Nanobody swaps against a Leptospira nucleotidyltransferase domain

An aspartate stands on a helix right beside a phenylalanine, placing a negative charge at the edge of a hydrophobic patch. This largely helical site belongs to the target, a polymerase beta nucleotidyltransferase domain-containing protein from Leptospira, and the binder is a nanobody (VHH). Every structure and every change in binding described here is a computed prediction, with no measurement behind it.

Target sequence, possibly a single domain of the protein: MKIETKKELIEELTKIKPILNNDFGVLKIGIFGSFAKDTVNSNSDVDLLVEMKSPDFDSFVGLKIFLENLFERNVDLVRKRNQIKPSFLNRIQKDIINV

Starting nanobody: EVQLVESGGGVVQPGGSLRLSCAASGSTIIIKISYWYRQAAGIERELIATISGSGNTGYVDSVKGRFTISRDNSENTMYLQMNSLRAEDTGLYYCAALIKRNGELGFYWGQGTLVTVSS

Predicted structure:
Amino acid sequence: MKIETKKELIEELTKIKPILNNDFGVLKIGIFGSFAKDTVNSNSDVDLLVEMKSPDFDSFVGLKIFLENLFERNVDLVRKRNQIKPSFLNRIQKDIINV
Amino acid sequence: EVQLVESGGGVVQPGGSLRLSCAASGSTIIIKISYWYRQAAGIERELIATISGSGNTGYVDSVKGRFTISRDNSENTMYLQMNSLRAEDTGLYYCAALIKRNGELGFYWGQGTLVTVSS
């Protein structure tokens, strides 16, 4: 279904969170960007920060593809790791919604 | 070319059972994760079940305990066993899969098979 609101995104992610853990190794997932700020328009990406237990190329890319099909929107998937710039983390921390 | 073909849909009474099949065809494919989705009239398509290549399964609450997803890796086929069917289970059932072929991952859909639960 095309996800159009923060509420819809939270509800759908909550429903599938066990599946995301089981299939892709997702440990934690947070919403940031326009969906977290309630500034969504028809062209907004779904911006997600994820922690994954044993990520490889197939699991990360597969997760992105799966979520893009589920949400009918582009998904900007950022994996939490030591290389993330502190300025990026500081910018999103205020608005991030942990699911 | 990768193709997914569903079969096994039909008409059944409440409390009944159906078994859906989804066969994947194509040369040199590796099915990473398989899915069943359903779509009732006037409602958005919903994910209901998943199975990974290692056999780990996941279900949404509305089908948990009534539906069982399985796969046969030697045949590149997955199944959905549906028991204790209810009127609200009526809809088009789609298989889908994340498939790796020639080093590329893709998401593929079947055409759908109709399940009607009516008294």

Numbering runs sequentially along each chain and follows no antibody scheme. At the start, the nanobody's CDR1 pairs Lys32 with target Asp58, sets Ile33 against target Asp23 and Phe24, and rests Tyr35 on target Phe66. In CDR2, Thr50 hydrogen-bonds to target Asp23, and Thr57 makes a backbone hydrogen bond with target Asn22. CDR3 lays Leu98, Lys100, Leu105 and Phe107 along the target's helical stretch from Asp58 to Asn69.

All swaps are in the nanobody. Each design is built on and compared with the reference, meaning the best design so far, which is initially the starting sequence.

1. What does p.Thr50Val in CDR2 do? Result: It is predicted to impair binding greatly, and the reference stands. Thr50 lies against target Ile19 and hydrogen-bonds to target Asp23. Valine has nearly the same shape but carries a methyl in place of the hydroxyl, so it cannot make that bond. This is the likely cause, although the new complex cannot be modelled reliably.

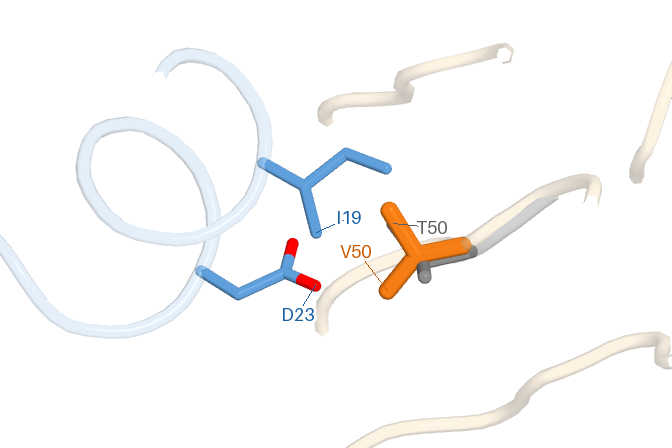
Close-up of p.Thr50Val laid onto the earlier design's pose, with the old side chain gray, the new one orange, and target Ile19 and Asp23 blue. Here and below, any dashes link polar atoms that lie close in one sampled model; some don't hold up in repeat predictions, and the text doesn't count them.

2. How does p.Phe107Gln in CDR3 fare? Result: The swap is predicted to diminish binding and is dropped. The ring of Phe107 covers target Ile65 and Asn69, and a flexible, polar glutamine is probably a poorer partner for the isoleucine. Where the glutamine would sit is uncertain, as the design has no dependable bound structure.

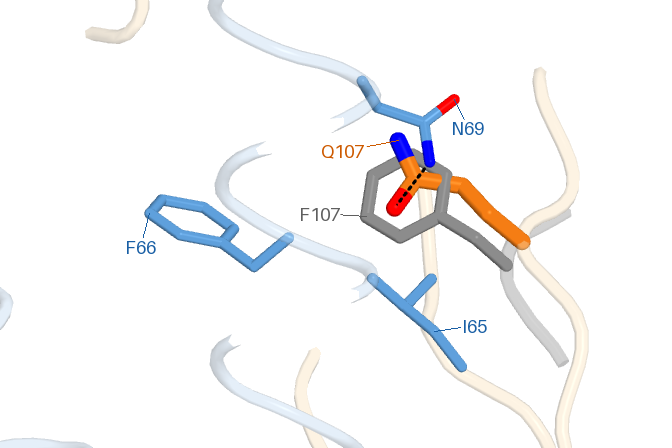
The swap p.Phe107Gln near target Ile65, Phe66 and Asn69.

3. What follows from p.Lys32Pro in CDR1? Result: Proline here is predicted to impair binding, so lysine stays. Lys32 rests against target Asp58 and forms a salt bridge with it. Proline has no charge to offer and also restricts the loop's backbone. Either could matter, and the modelled placement is too uncertain to tell them apart.

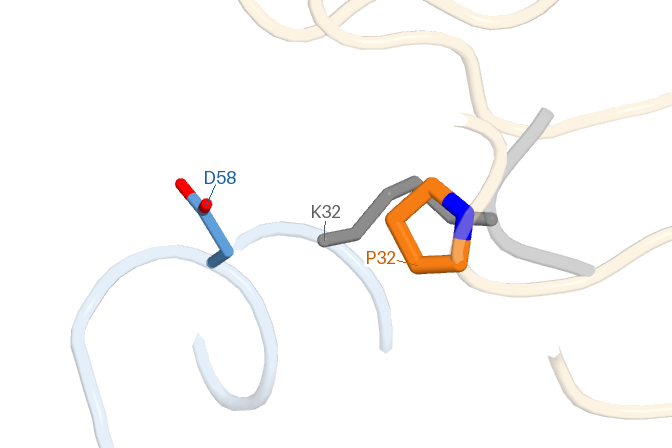
The swap p.Lys32Pro beside target Asp58.

4. What about p.Lys32Pro + p.Ile33Tyr, neighbours in CDR1? Result: The pair is predicted to diminish binding, and the reference is unchanged. The lysine that pairs with target Asp58 is again removed, while a larger, aromatic side chain replaces the isoleucine touching target Asp23 and Phe24. No trustworthy complex emerges. Since the proline is unfavorable alone, this outcome says little about the tyrosine.

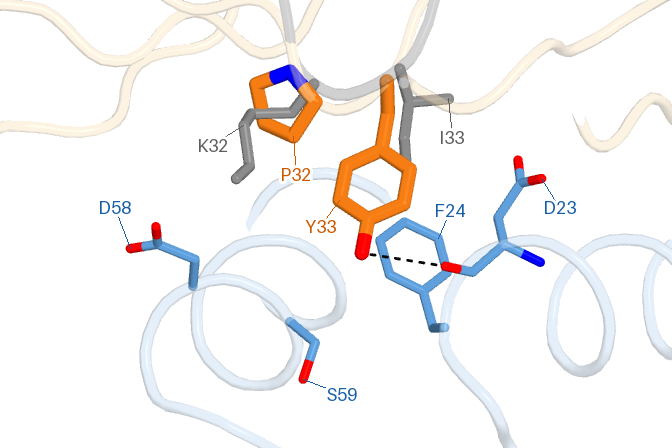
The swaps p.Lys32Pro + p.Ile33Tyr with target Asp23, Phe24, Asp58 and Ser59.

5. How does p.Ile33Tyr + p.Leu98Ile, spanning CDR1 and CDR3, compare with the reference? Result: It is predicted to improve binding and becomes the new reference. Tyr33 keeps the contacts with target Asp23 and Phe24. Ile98, like the leucine before it, meets target Gly62 and Ile65, but it exchanges target Phe24 for Phe66. In the nanobody's framework, Glu46 loses its salt bridge to target Lys15, Val60 leaves that same lysine, and Trp109 loses its hydrogen bond to target Asn69. A better fit over the hydrophobic patch may outweigh these losses, though neither swap can be credited alone.

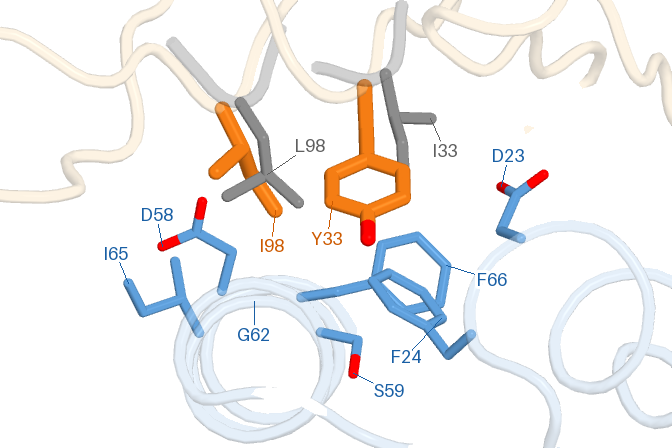
The swaps p.Ile33Tyr + p.Leu98Ile among target Asp23, Phe24, Asp58, Ser59, Gly62, Ile65 and Phe66.

6. What is the effect of p.Ile51His in CDR2? Result: Histidine is predicted to boost binding and is carried forward. Neither the old nor the new side chain makes lasting contact with the target, so the contacts do not explain the gain. An indirect effect on the shape of CDR2 is one possibility.

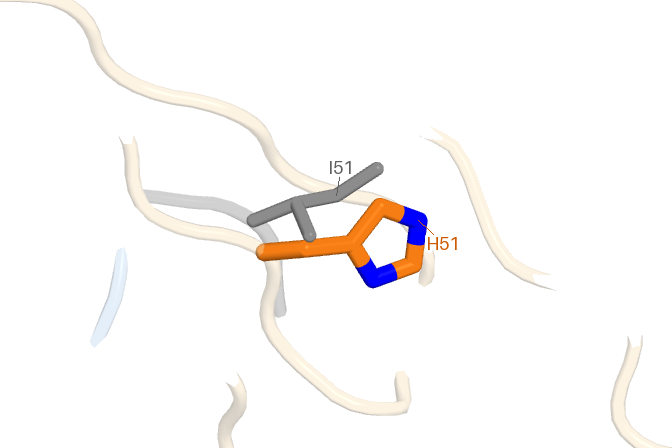
The swap p.Ile51His, with no target residue near enough to be drawn.

7. What happens with p.Tyr35Arg in CDR1? Result: It is predicted to diminish binding sharply, and tyrosine is retained. Tyr35 sits against target Phe66, one aromatic residue on another. The arginine design cannot be placed on the target with confidence, but a plausible reading is that it gives up this packing and brings a strongly hydrated charge to a nonpolar surface.

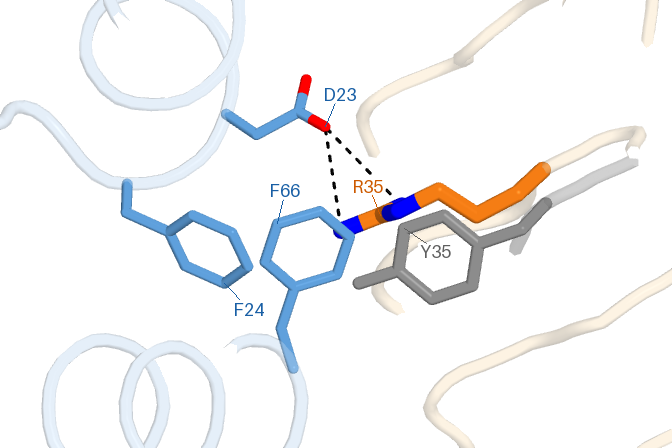
The swap p.Tyr35Arg near target Asp23, Phe24 and Phe66.

8. What does p.Gly58Ser in CDR2 change? Result: This swap is predicted to improve binding, and it joins the reference. The nanobody's Gly58 only grazes target Ile19 and Asn22, whereas serine hydrogen-bonds to that asparagine. Framework Trp109 also comes to rest against target Asn69. A small hydroxyl side chain suits an amide partner, and the added bond probably contributes to the gain.

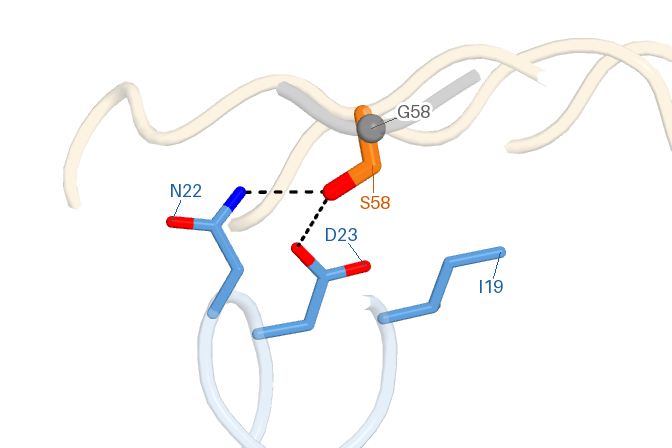
The swap p.Gly58Ser with target Ile19, Asn22 and Asp23.

9. How does p.Lys32Pro behave on the present reference? Result: Once more it is predicted to impair binding, and it is discarded. The salt bridge and packing with target Asp58 disappear, and proline finds no stable contact in their place. The nanobody's Leu105 newly reaches target Phe57, apparently without making up the difference. The same outcome in different backgrounds suggests that the charge pair is worth keeping.

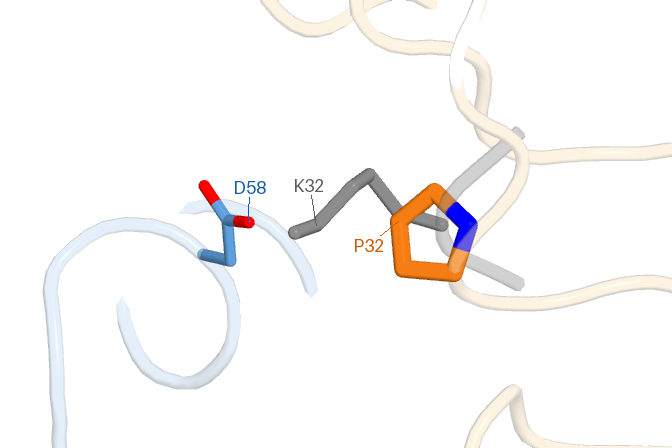
The swap p.Lys32Pro next to target Asp58.

10. What comes of p.Thr57Ser + p.Phe107His, in CDR2 and CDR3? Result: Together they are predicted to diminish binding, and neither is kept. Thr57 makes a backbone hydrogen bond with target Asn22, which serine merely brushes. His107 still lies against target Ile65 and Asn69, but with a smaller, more polar ring. Elsewhere, the nanobody's Ser52 and Ser58 gain contact with target Asp23 and Ile19 respectively, while its Trp109 leaves target Asn69. The lost bond, the less hydrophobic ring or both may be responsible.

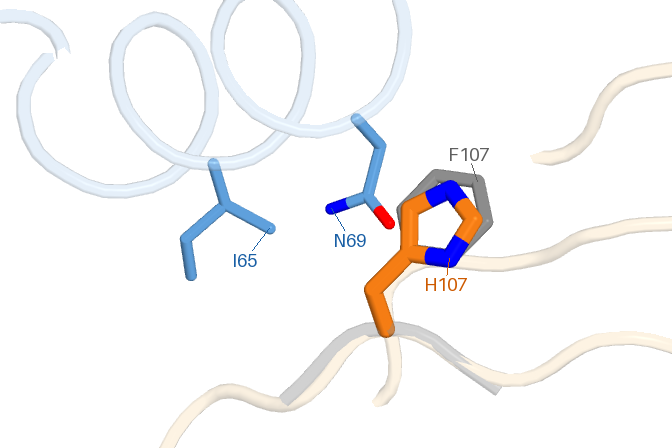
The swap p.Phe107His beside target Ile65 and Asn69.

11. What does p.Thr50Val do on the present reference? Result: Valine is predicted to impair binding severely, so threonine remains. The hydrogen bond to target Asp23 gives way to nonpolar contact with target Ile19, and framework Trp109 loses touch with target Asn69. Because the two side chains are so close in size, this repeated large penalty points to the hydroxyl. Covering a carboxylate while removing its hydrogen-bond partner is generally costly.

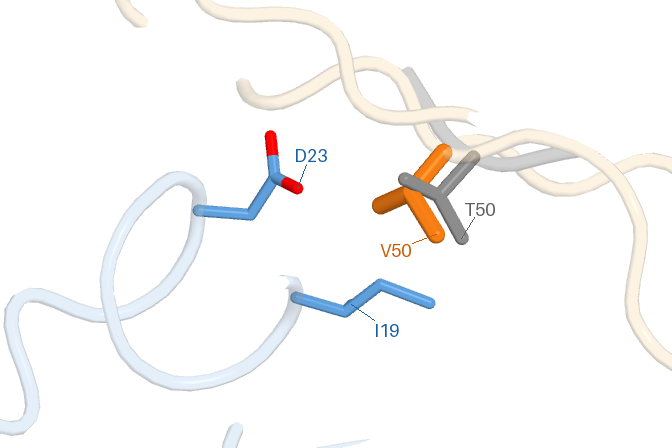
The swap p.Thr50Val with target Ile19 and Asp23.

12. How does p.Asn56Pro + p.Leu105Val, in CDR2 and CDR3, turn out? Result: The combination is predicted to diminish binding greatly and is set aside. In the reference, Asn56 hydrogen-bonds to the backbone of target Asn22, and Leu105 leans on target Asp58 and Val61. Proline cannot donate a hydrogen bond and may distort the loop, while valine has a shorter reach than leucine. With no reliable model of the complex and neither swap tested alone, the cause stays open.

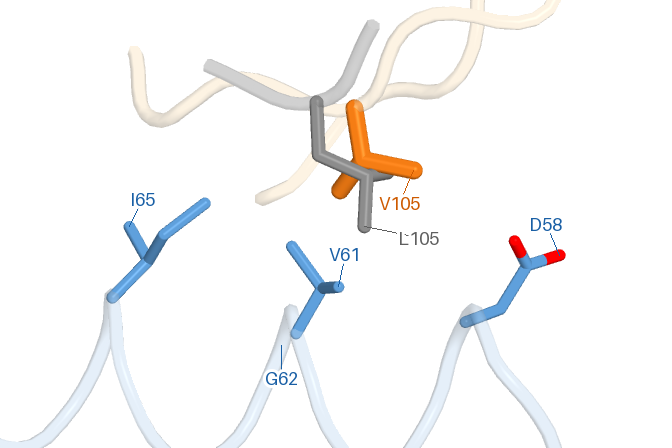
The swap p.Leu105Val near target Asp58, Val61, Gly62 and Ile65.

13. What is the effect of p.Ser52Asn in CDR2? Result: Asparagine is predicted to boost binding, and this design becomes the reference. Serine hardly reaches target Asp23, but the longer asparagine settles against it and hydrogen-bonds to its backbone. The gain probably comes from engaging more fully the aspartate that the nanobody's Thr50 already holds.

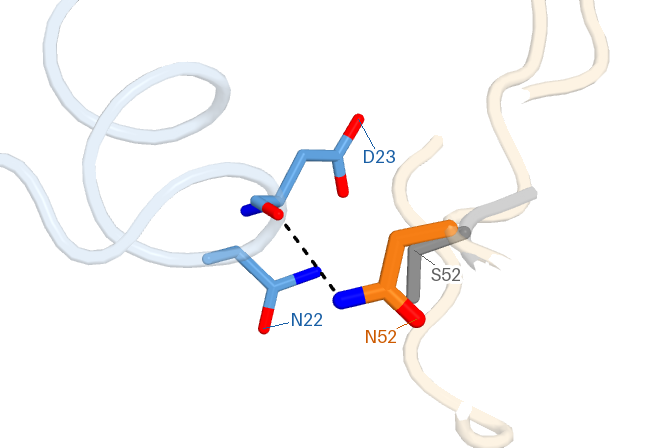
The swap p.Ser52Asn beside target Asn22 and Asp23.

14. What happens with p.Leu105Tyr in CDR3? Result: It is predicted to impair binding, and leucine stays. Tyrosine preserves the contacts with target Asp58 and Val61, extends to target Phe57 and Ile65, and hydrogen-bonds to the aspartate. However, the nanobody's Lys100 loses both its packing and its salt bridge with that same Asp58. The bulky ring seems to displace a charge pair worth more than everything it adds.

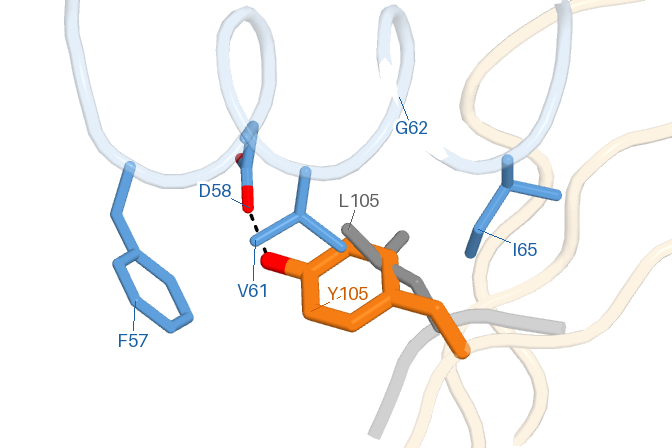
The swap p.Leu105Tyr among target Phe57, Asp58, Val61, Gly62 and Ile65.

15. How does p.Tyr33Phe + p.Phe107Gln, in CDR1 and CDR3, fare? Result: These swaps are predicted to diminish binding steeply, leaving the reference as it is. Phe33 keeps the contact with target Phe24, while Gln107 touches target Asn69 but no longer Ile65. The nanobody's Asn52 also loses its hydrogen bond to the backbone of target Asp23, although its Thr50 and Asn56 gain packing against target Ile19 and Asn22 respectively. Losing the isoleucine contact fits the outcome of design 2, but the missing tyrosine hydroxyl may contribute too.

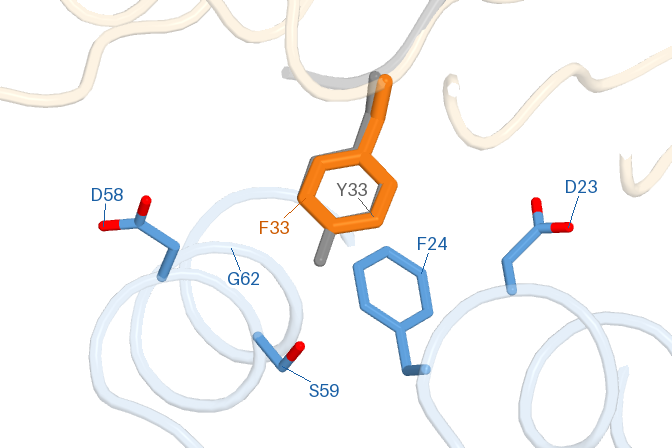
The swap p.Tyr33Phe with target Asp23, Phe24, Asp58, Ser59 and Gly62.

16. What follows from p.Asn52Lys + p.Asn56His, both in CDR2? Result: The pair is predicted to impair binding heavily and is not adopted. Lys52 maintains both the packing on target Asp23 and the bond to its backbone. His56 loses the bond to the backbone of target Asn22 and only skims that residue. The nanobody's Tyr33 and Thr50 gain contact with target Asp23 and Ile19 respectively, while framework Glu44 comes close to the like-charged target Glu72. The lost bond and this repulsion are plausible costs, but the share of each swap is unknown.

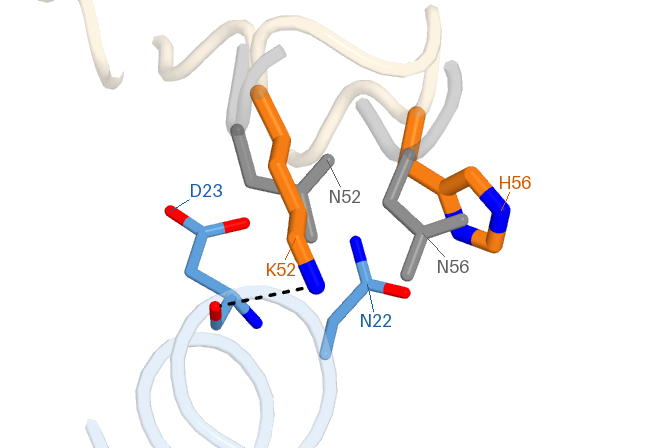
The swaps p.Asn52Lys + p.Asn56His near target Asn22 and Asp23.

The best overall is design 13, which carries p.Ile33Tyr + p.Ile51His + p.Ser52Asn + p.Gly58Ser + p.Leu98Ile. Together these swaps are predicted to improve binding greatly over the start, and the interface is modelled with confidence.

Final nanobody: EVQLVESGGGVVQPGGSLRLSCAASGSTIIIKYSYWYRQAAGIERELIATHNGSGNTSYVDSVKGRFTISRDNSENTMYLQMNSLRAEDTGLYYCAAIIKRNGELGFYWGQGTLVTVSS

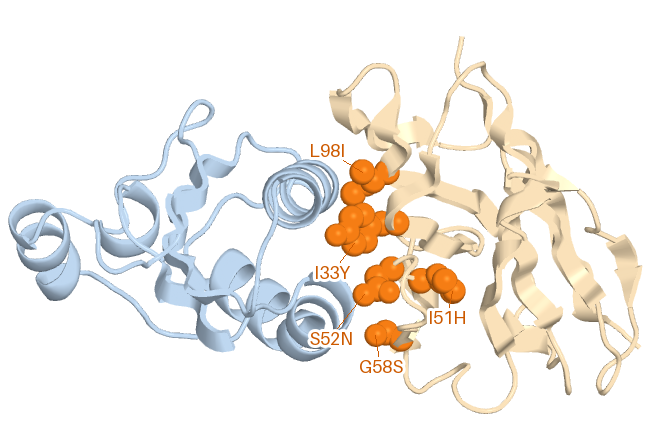
The whole final complex, with the target pale blue, the nanobody pale orange and the side chains that differ from the start as orange spheres.

The predictions favor a binder that meets target Asn22 and Asp23 with compact hydrogen-bonding side chains in CDR2. The hydroxyl of Thr50 has the strongest support, and Asn52 and Ser58 each help as single swaps. Asn56 and Thr57 complete this polar set, though they are changed only alongside other positions. Histidine is favored at nanobody position 51 for reasons the contacts do not reveal.

Over the target's hydrophobic patch, the predictions favor aromatic and aliphatic side chains: Tyr35 and framework Leu47 on target Phe66, Phe107 on target Ile65, and the jointly introduced Tyr33 and Ile98 across target Phe24, Gly62, Ile65 and Phe66. At target Asp58 they favor salt bridges from the nanobody's Lys32 and Lys100, with a moderately sized Leu105 alongside.

They disfavor removing the hydroxyl at nanobody position 50, putting proline at 32, and replacing the rings at 35 and 107 with charged or polar side chains. They also disfavor tyrosine at 105, where extra contacts come at the expense of a salt bridge.